The target is the phage transcriptional regulator AlpA from Burkholderiales, or possibly one domain of it.

Target sequence (residues written without a prefix): MADKILVTAVEGAHMLSMGRSTFWRAVGAGMLPQPVRIGGLTRWRVADLMRAVDPVSLPARPSTADAQRE

Starting antibody Fv (heavy chain H:, light chain L:, each numbered sequentially): VH: QVQLVQSGAEVKKPGASVKVSCKASGYDLAFGATNWVRQAPGQGLEWMGWILPLLDKTNYAQKVQGRVTMTADTSTSTAYMDLRSLRSDDTAVYYCARRRQVNAGSFIYGMAVWGQGTTVTVSS VL: DIVMTQTPLSLSVTPGQPASISCKSSQSLVSSLGYINLYWYLQKPGQPPQLLIYEGSKRNSGVPDRFSGSGSGTDFTLKISRVEAEDVGIYYCMQYLQLPLTFGQGTKVEIK

The two are predicted to dock like this:
């Protein structure tokens, strides 16, 4: 997942902790980027999805005892 | 074209509550956080918290934790901030603020759009 | 909490002269995605704050090019190349890296 540069709607929704229908509603409302078409496939660039969400609104990075020692 | 229009000024006694509204136009309130910021007379800006309606999440500043509730009604495109157990040091102008959409999927983050402010005066 | 420290707290400027405001953060404001999470606001008398500079150096639409932001990491500067009467007000820096969101104390800019 971290190495992918393109994702499906299902994968993109999972990345953003939302349901598929919510993801498509956000795309339709202009709150997330429009997909790209590659050989008939519908995909989103991971970088575009990450940019489009409010960074402060994203869940914190996974918190463990090891992570808190950073 | 995005606008945030807030409810009118309030005068309250200590111990009362106040509920400030913030109506969004030209934008779907469900998407993106609505921040609340206050400013006491002659003082700087103080972030109080935010609500992200899509994910049903809130985060409140420690100073007001336990006394504030932030809600949103997406059907009326209105966010609310309810501050309870008011004290004289809650006297301030209260602002709502949010990011601004530039293009589909493209935003100026932070607090790019501000409401006009709501003056809340707490005095005996 | 990220502490934001502005200097000076007050500035009196002859019209047409430059002005410079410093903002220092208690930790780096560069996110893991490489964005600079530093914002500048102007609050004119009797008005809500308005965004001037986002992401350290980018001017918001409608902001005159006499306003410029610079800096990275923890040290940031807002410059006004030629102060005009309409620039009077209180300038705030803000960090948007982590909650709670925090502002500098403000810098009041007045005309001599």
């Amino acid at each position: 997942m971290a190495d992918k540069i393109l994702v499906t709607a299902v994968e993109g929704a999972h990345m953003l902790s939302m349901g598929r229908s919510t993801f498509w509603r956000a795309v339709g409302a202009g709150m997330l980027p429009q997909p790209v078409r590659i050989g008939g496939l519908t995909r989103w660039r991971v970088a575009d999805l990450m940019r489009a969400v409010d960074p402060v609104s994203l869940p914190a990075r996974p918190s463990t005892a090891d992570a808190q020692r950073e | 074209q995005v606008q945030l229009v807030q409810s009118g000024a309030e005068v309250k006694k200590p111990g009362a509550s106040v509920k400030v509204s913030c109506k969004a136009s030209g934008y779907d309130l469900a998407f993106g956080a609505t921040n609340w910021v206050r400013q006491a007379p002659g003082q700087g800006l103080e972030w109080m918290g935010w609500i992200l309606p899509l994910l049903d999440k809130t985060n409140y500043a420690q100073k007001v934790q336990g006394r504030v509730t932030m809600t949103a009604d997406t059907s009326t495109s209105t966010a609310y901030m309810d501050l309870r157990s008011l004290r004289s040091d809650d006297t301030a102008v209260y602002y709502c603020a949010r990011r601004r959409q530039v293009n589909a999927g493209s935003f100026i983050y932070g607090m790019a759009v501000w409401g006009q402010g709501t003056t809340v005066t707490v005095s005996s | 909490d990220i502490v934001m420290t502005q200097t000076p707290l007050s500035l009196s400027v002859t019209p047409g002269q430059p002005a410079s405001i410093s903002c220092k953060s208690s930790q780096s404001l560069v996110s893991s995605l490489g964005y600079i999470n530093l914002y500048w606001y102007l609050q004119k008398p009797g008005q809500p704050p308005q965004l001037l500079i986002y992401e350290g150096s980018k001017r918001n639409s409608g902001v005159p090019d006499r306003f410029s932001g610079s800096g990275s990491g923890t040290d940031f500067t807002l410059k006004i190349s030629r102060v005009e009467a309409e620039d009077v007000g209180i300038y705030y820096c803000m960090q948007y890296l982590q909650l709670p969101l925090t502002f500098g104390q403000g810098t009041k800019v007045e005309i001599k």

All structures here were computed, and every rise or fall in binding reflects a model's prediction about the interface, not a measurement.

## Mutant 1

With H:F31W + H:K57Y + H:Y109A + L:L99I, computed binding went down. These changes enlarged an aromatic in CDR-H1, removed a charge from CDR-H2, truncated a CDR-H3 tyrosine and swapped aliphatic residues in CDR-L3. Neither the mutant nor the starting design docked convincingly, so no contact could account for the drop. The starting design remained the template.

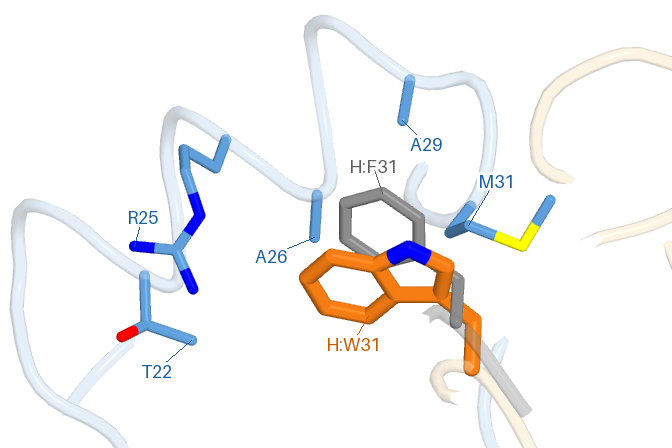
H:F31W near target T22, R25, A26 and M31, with the old side chain gray, the new one orange and the target's residues blue. Here and below, any dashes link polar atoms that lie close in one sampled model; some don't hold up in repeat predictions, and the text doesn't count them.

## Mutant 2

H:A104S + H:G105M + H:Y109M, all in CDR-H3, lowered computed binding. The loop gained a hydroxyl and traded a glycine and an aromatic ring for methionines, but its placement on the target stayed uncertain, as did the cause.

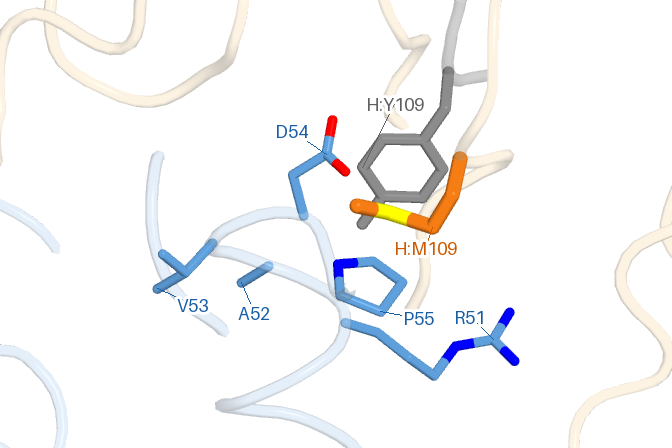
H:Y109M with target R51 through P55.

## Mutant 3

L:L33W left computed binding about level. An indole in CDR-L1 offered more surface than leucine, yet the antibody still had no reliable orientation. The template was kept.

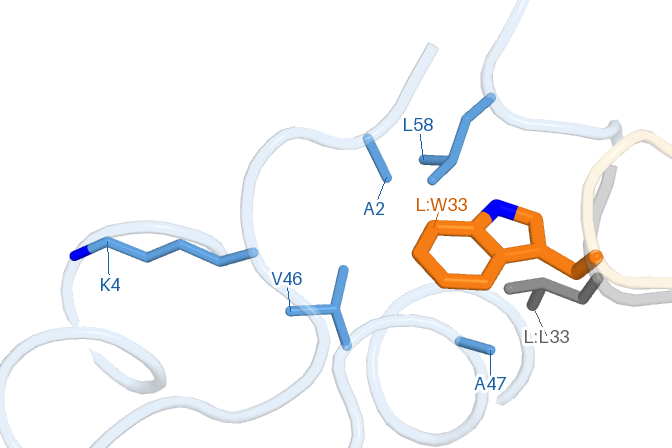
L:L33W near target V46, A47 and L58, with the old binder laid onto the new pose.

## Mutant 4

Computed binding fell with L:E55R + L:K58R. The pair made CDR-L2 more positive, reversing one charge and preserving the other. With docking still unresolved, I could not tie the loss to a particular repulsion.

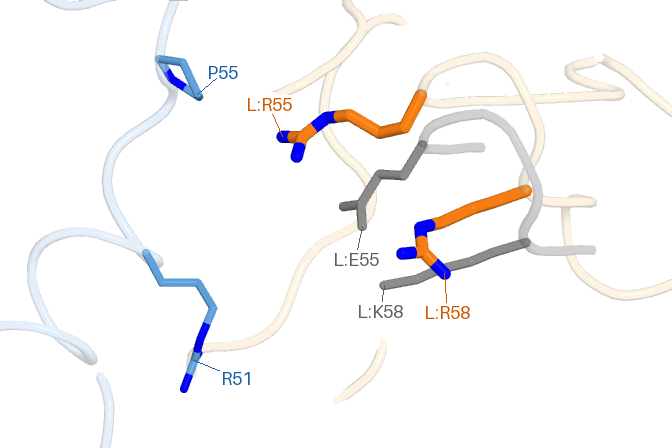
L:E55R + L:K58R with target R51 and P55.

## Mutant 5

H:F31W + H:R99M + H:G105T + L:Y35V sent computed binding down. CDR-H1 grew bulkier, CDR-H3 lost a charge and a flexible glycine, and CDR-L1 lost a ring. Both mutants carrying H:F31W had now fared worse, but always alongside other changes and without a dependable structure to explain why.

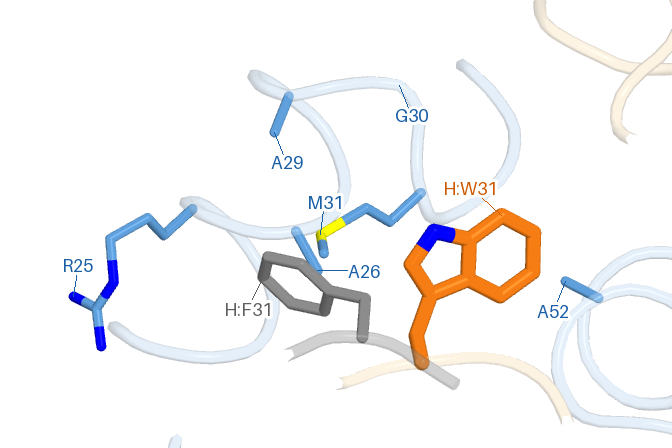
H:F31W near target R25, A26, M31 and A52.

## Mutant 6

After H:W50F, computed binding was essentially unchanged. The smaller aromatic in CDR-H2 did not settle the docking, so this said little about which ring the position preferred.

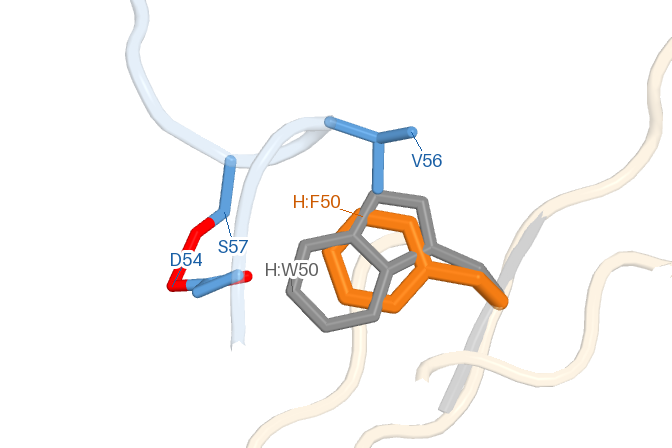
H:W50F near target D54, V56 and S57, with the old binder laid onto the new pose.

## Mutant 7

With H:L55R + H:Q101N, computed binding went up, and a credible complex emerged for the first time. In CDR-H2, H:R55 lay against V53 and formed a salt bridge with D54. Arginine suits such a spot, since its aliphatic stem can cover a hydrophobic residue while its tip reaches a carboxylate, which leucine cannot pair with.

In CDR-H3, the shorter amide of H:N101 hydrogen-bonded to the backbone of G30. Either change might have anchored the antibody, and both were carried into the new template.

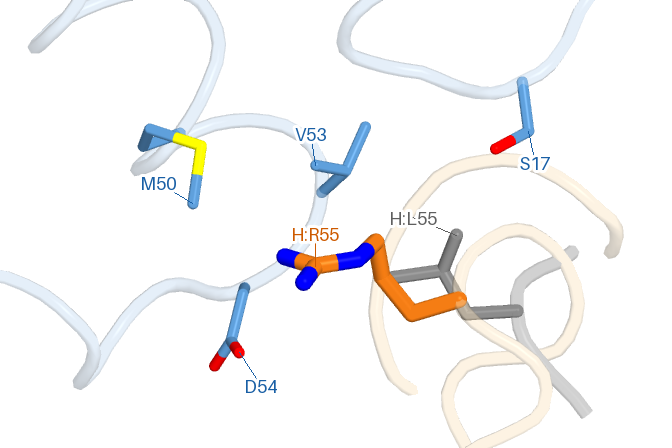
H:L55R with target M50, V53 and D54.

## Mutant 8

L:L33W, tried on this template, raised computed binding. The CDR-L1 leucine had rested on A47 and L58. Tryptophan kept those contacts, extended to R61 and P62, and hydrogen-bonded to the backbone of P59. Elsewhere H:K57 gained a hydrogen bond to S57, while L:S32 lost its backbone bond to P59 and L:L97 left A60.

The same change had been neutral in mutant 3, which suggests that the larger ring paid off only once the antibody had a defined place to sit. This became the template.

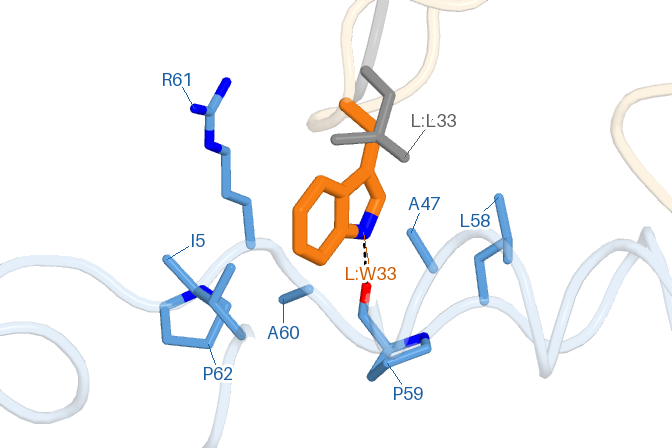
L:L33W with target A47 and L58 through P62.

## Mutant 9

Computed binding rose with H:A33P + H:P53V + L:L97V + L:L101I. The clearest local difference was in CDR-H1, where alanine had made no lasting contact and H:P33 now lay against P55, a plausible match of small nonpolar rings. H:V53 in CDR-H2 and L:I101 in CDR-L3 stayed clear of the target like their predecessors, and L:V97 only grazed V56, as leucine had.

H:G32 also gained a backbone hydrogen bond with A52 and L:Y35 reached A47, while the bond from H:K57 to S57 disappeared. The changes were not tested separately, and all four went forward.

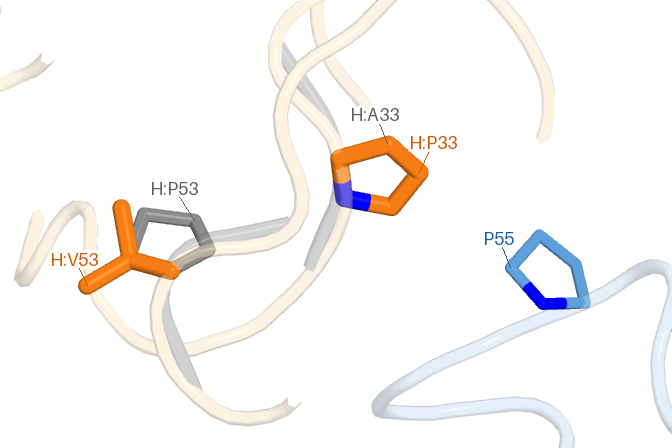
H:A33P + H:P53V with target P55.

## Mutant 10

H:G105Y made no real difference to computed binding. The CDR-H3 glycine had skimmed G30, L32, P33 and Q34. Tyrosine settled against Q34, and H:F31 picked up M18. There was evidently room for a ring, but covering a polar loop residue seemed to earn little, and the template retained glycine.

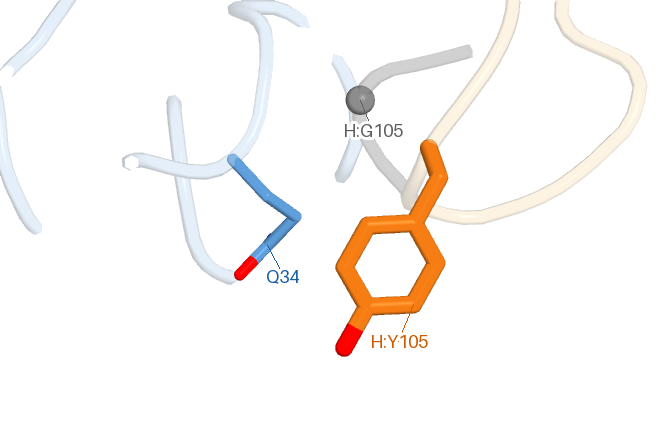
H:G105Y beside target Q34, with the old binder laid onto the new pose.

## Mutant 11

For H:R99L + H:R100Q + L:Y96G, computed binding went down. H:R99 in CDR-H3 had hydrogen-bonded to the backbones of M31 and A52, whereas leucine could only lean on A52. Neither residue at H:100 held the target. In CDR-L3, removing the L:Y96 ring gave up packing on P55 and left a glancing contact with V56.

The backbone bond between H:G32 and A52 also went, although H:K57 regained S57. Losing the arginine's hydrogen bonds, the aromatic packing or both probably explained the decline.

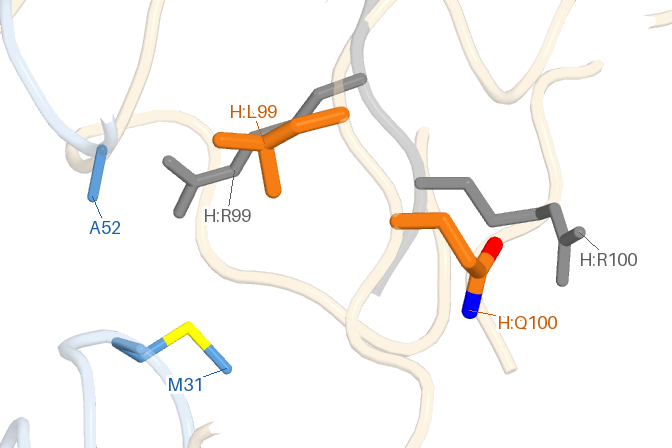
H:R99L + H:R100Q with target M31 and A52.

## Mutant 12

H:N101D + H:F107W + H:Y109M drove computed binding sharply down, and the docking became unreliable. In the template's CDR-H3, H:N101 had brushed G30 and M31, H:F107 had covered M31, L32 and P33, and H:Y109 had lain on R51 and A52.

Aspartate cannot donate a hydrogen bond to a backbone carbonyl, tryptophan may have crowded the hydrophobic patch, and methionine lacks a flat face for arginine. Any of these could have contributed.

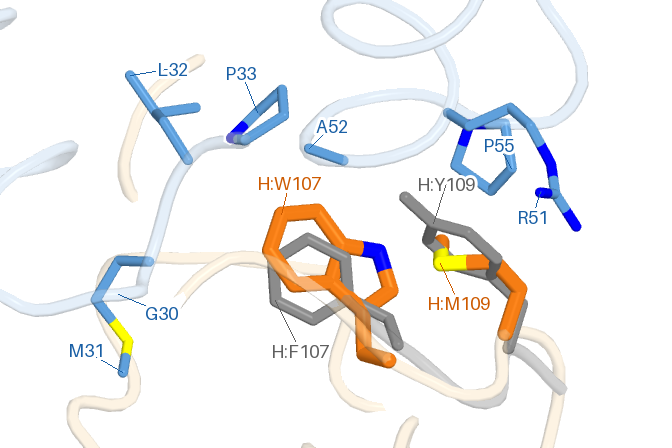
H:F107W + H:Y109M with target G30 through P33, R51, A52 and P55.

## Mutant 13

Computed binding dropped steeply with H:L52Y + H:N101D + L:Y35S, which left no trustworthy complex. H:L52 in CDR-H2 had packed against D54, where tyrosine may have been too bulky. L:Y35 in CDR-L1 had contacted A47, R51 and L58 and hydrogen-bonded to D48, a span serine cannot cover. H:N101D was common to this collapse and the previous one, making a negative charge near G30 suspect, though it was never isolated.

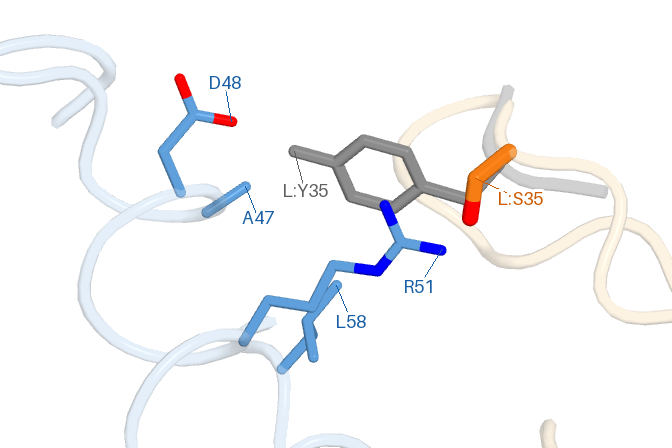
L:Y35S with target A47, D48, R51 and L58, the mutant laid onto the template's pose.

## Mutant 14

With H:L54I + L:Y35S, computed binding again went far down. In CDR-H2, isoleucine kept leucine's contact with V53 but exchanged M18 for L16. L:S35 hydrogen-bonded to R51, giving up the tyrosine's packing and its bond to D48.

L:W33 lost P62 and its bond to P59, and H:G32 lost its bond to A52. New packing of H:Y109 on P55, L:W33 on M50 and L:Y96 on V56 apparently did not compensate. The serine may have left CDR-L1 poorly supported in this setting, but the branched isoleucine could also have been responsible.

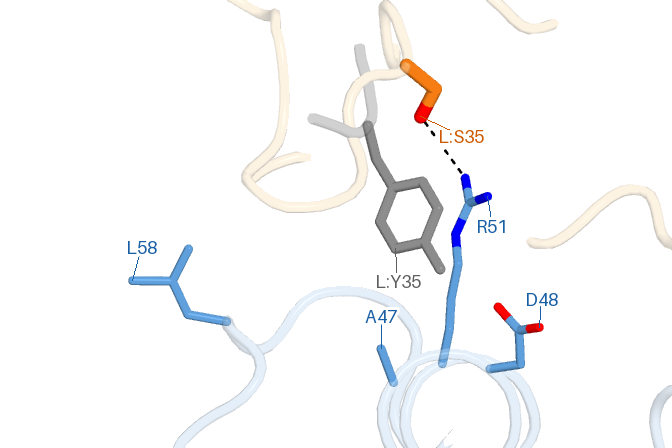
L:Y35S with target A47, D48, R51 and L58.

## Mutant 15

H:L52N + H:N59Y + L:Y35S moved computed binding up, and the antibody shifted on the target. In CDR-H2, H:N52 replaced leucine's packing against the charged D54 with a hydrogen bond to the backbone of V53. H:Y59 reached L58 and P59, where asparagine had made no steady contact. L:S35 again traded the tyrosine's contacts for a hydrogen bond to R51.

H:F31 gained M18, L:W33 gained R51, and H:Y109 moved from A52 to P55. The H:G32 bond to A52 and a salt bridge between H:K57 and D54 were lost. Since L:Y35S had also appeared in two much poorer mutants, I inferred that its effect depended on its partners, with the CDR-H2 changes perhaps supporting an orientation that accommodated it. All three entered the template.

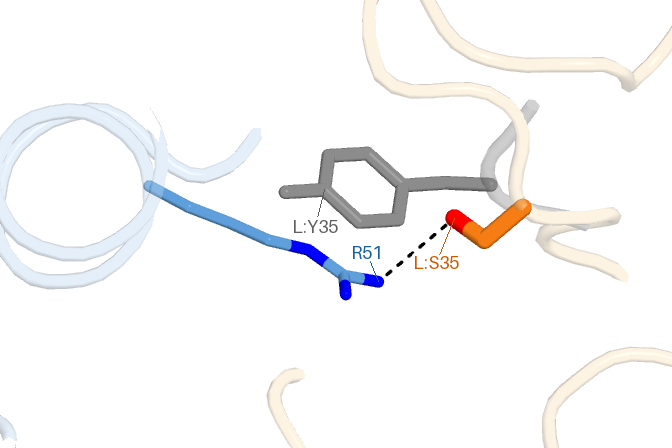
L:Y35S beside target R51, with the old binder laid onto the new pose.

## Mutant 16

A large fall in computed binding followed H:D28Y + H:N52M + H:D56R + H:F107Y, and the model could no longer place the antibody with confidence. H:D28 in CDR-H1 had touched M31, while H:D56 in CDR-H2 had no stable partner. Methionine could not reproduce the H:N52 hydrogen bond to V53, and tyrosine added a hydroxyl where H:F107 had met M31, L32 and P33. Those last two changes were plausible causes, though neither was tested alone.

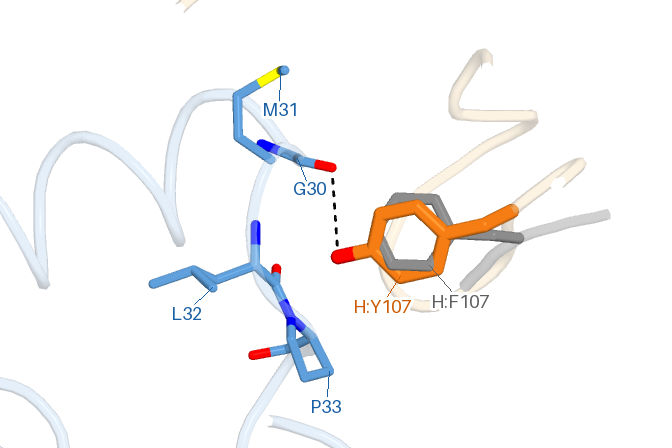
H:F107Y with target G30, M31, L32 and P33.

## Mutant 17

H:N52R + L:W33D + L:Y96M cut computed binding heavily and left the docking uncertain. A long, charged arginine replaced the compact amide bonded to V53. The change also stripped away the rings of L:W33, which had lain on R51 and P55, and L:Y96, which had covered P55 and V56. Aspartate might have paired with R51, but I suspect that could not replace the aromatic surface around P55.

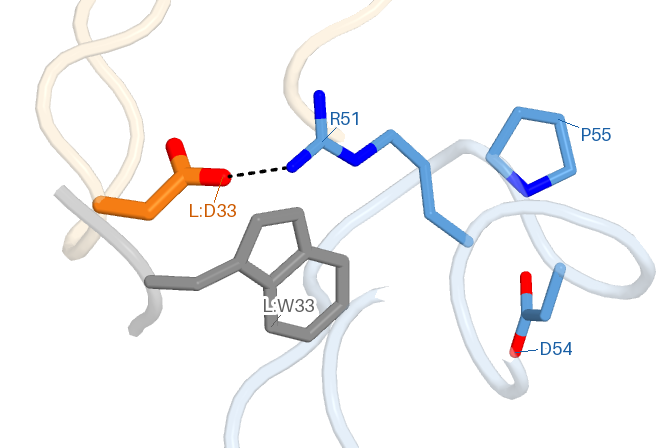
L:W33D with target R51, D54 and P55.

## What the predictions favor

Mutant 15 was the best design, combining the changes from mutants 7, 8, 9 and 15. Its computed binding was far above that of the start, although its predicted interface was only moderately confident.

Final sequence: VH: QVQLVQSGAEVKKPGASVKVSCKASGYDLAFGPTNWVRQAPGQGLEWMGWINVLRDKTYYAQKVQGRVTMTADTSTSTAYMDLRSLRSDDTAVYYCARRRNVNAGSFIYGMAVWGQGTTVTVSS VL: DIVMTQTPLSLSVTPGQPASISCKSSQSLVSSWGSINLYWYLQKPGQPPQLLIYEGSKRNSGVPDRFSGSGSGTDFTLKISRVEAEDVGIYYCMQYVQLPITFGQGTKVEIK

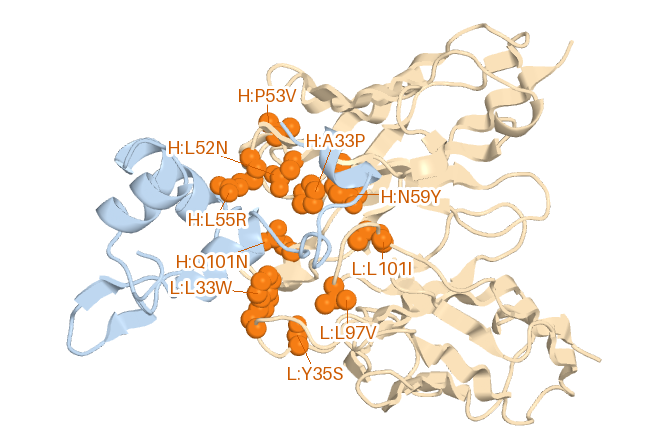
The final complex, with the target pale blue, the binder pale orange and side chains differing from the start as orange spheres.

The predictions favored nonpolar cover for two target surfaces. Around M18, A26 and M31 through P33, this came mainly from H:F31, H:L54 and H:F107, with H:Y27 also on M31. Along the P55 to P59 loop, it came from the rings of H:P33, H:W50, H:Y59, H:Y109, L:W33 and L:Y96, with aliphatic L:L99 and L:I101 on V56.

The target's charges were met by complementary partners. D54 paired with H:R55, while R51 took a salt bridge from L:E55, hydrogen bonds from L:S35 and L:N37, and packing from H:Y109 and L:W33. Exposed backbone favored polar groups: arginine at H:99 for M31 and A52, and short amides at H:52 for V53 and H:101 for G30. Main-chain bonds joined H:G105 to G30, and L:V97 and L:L99 to S57.

The predictions argued against aspartate at H:101, long or bulky residues at H:52, larger rings at H:107, and removing H:R99 or the aromatics around P55. These warnings all came from combined changes, so each is tentative. Tryptophan at L:33 was the only change shown to raise computed binding by itself, and it did so only after the antibody had found a defined orientation.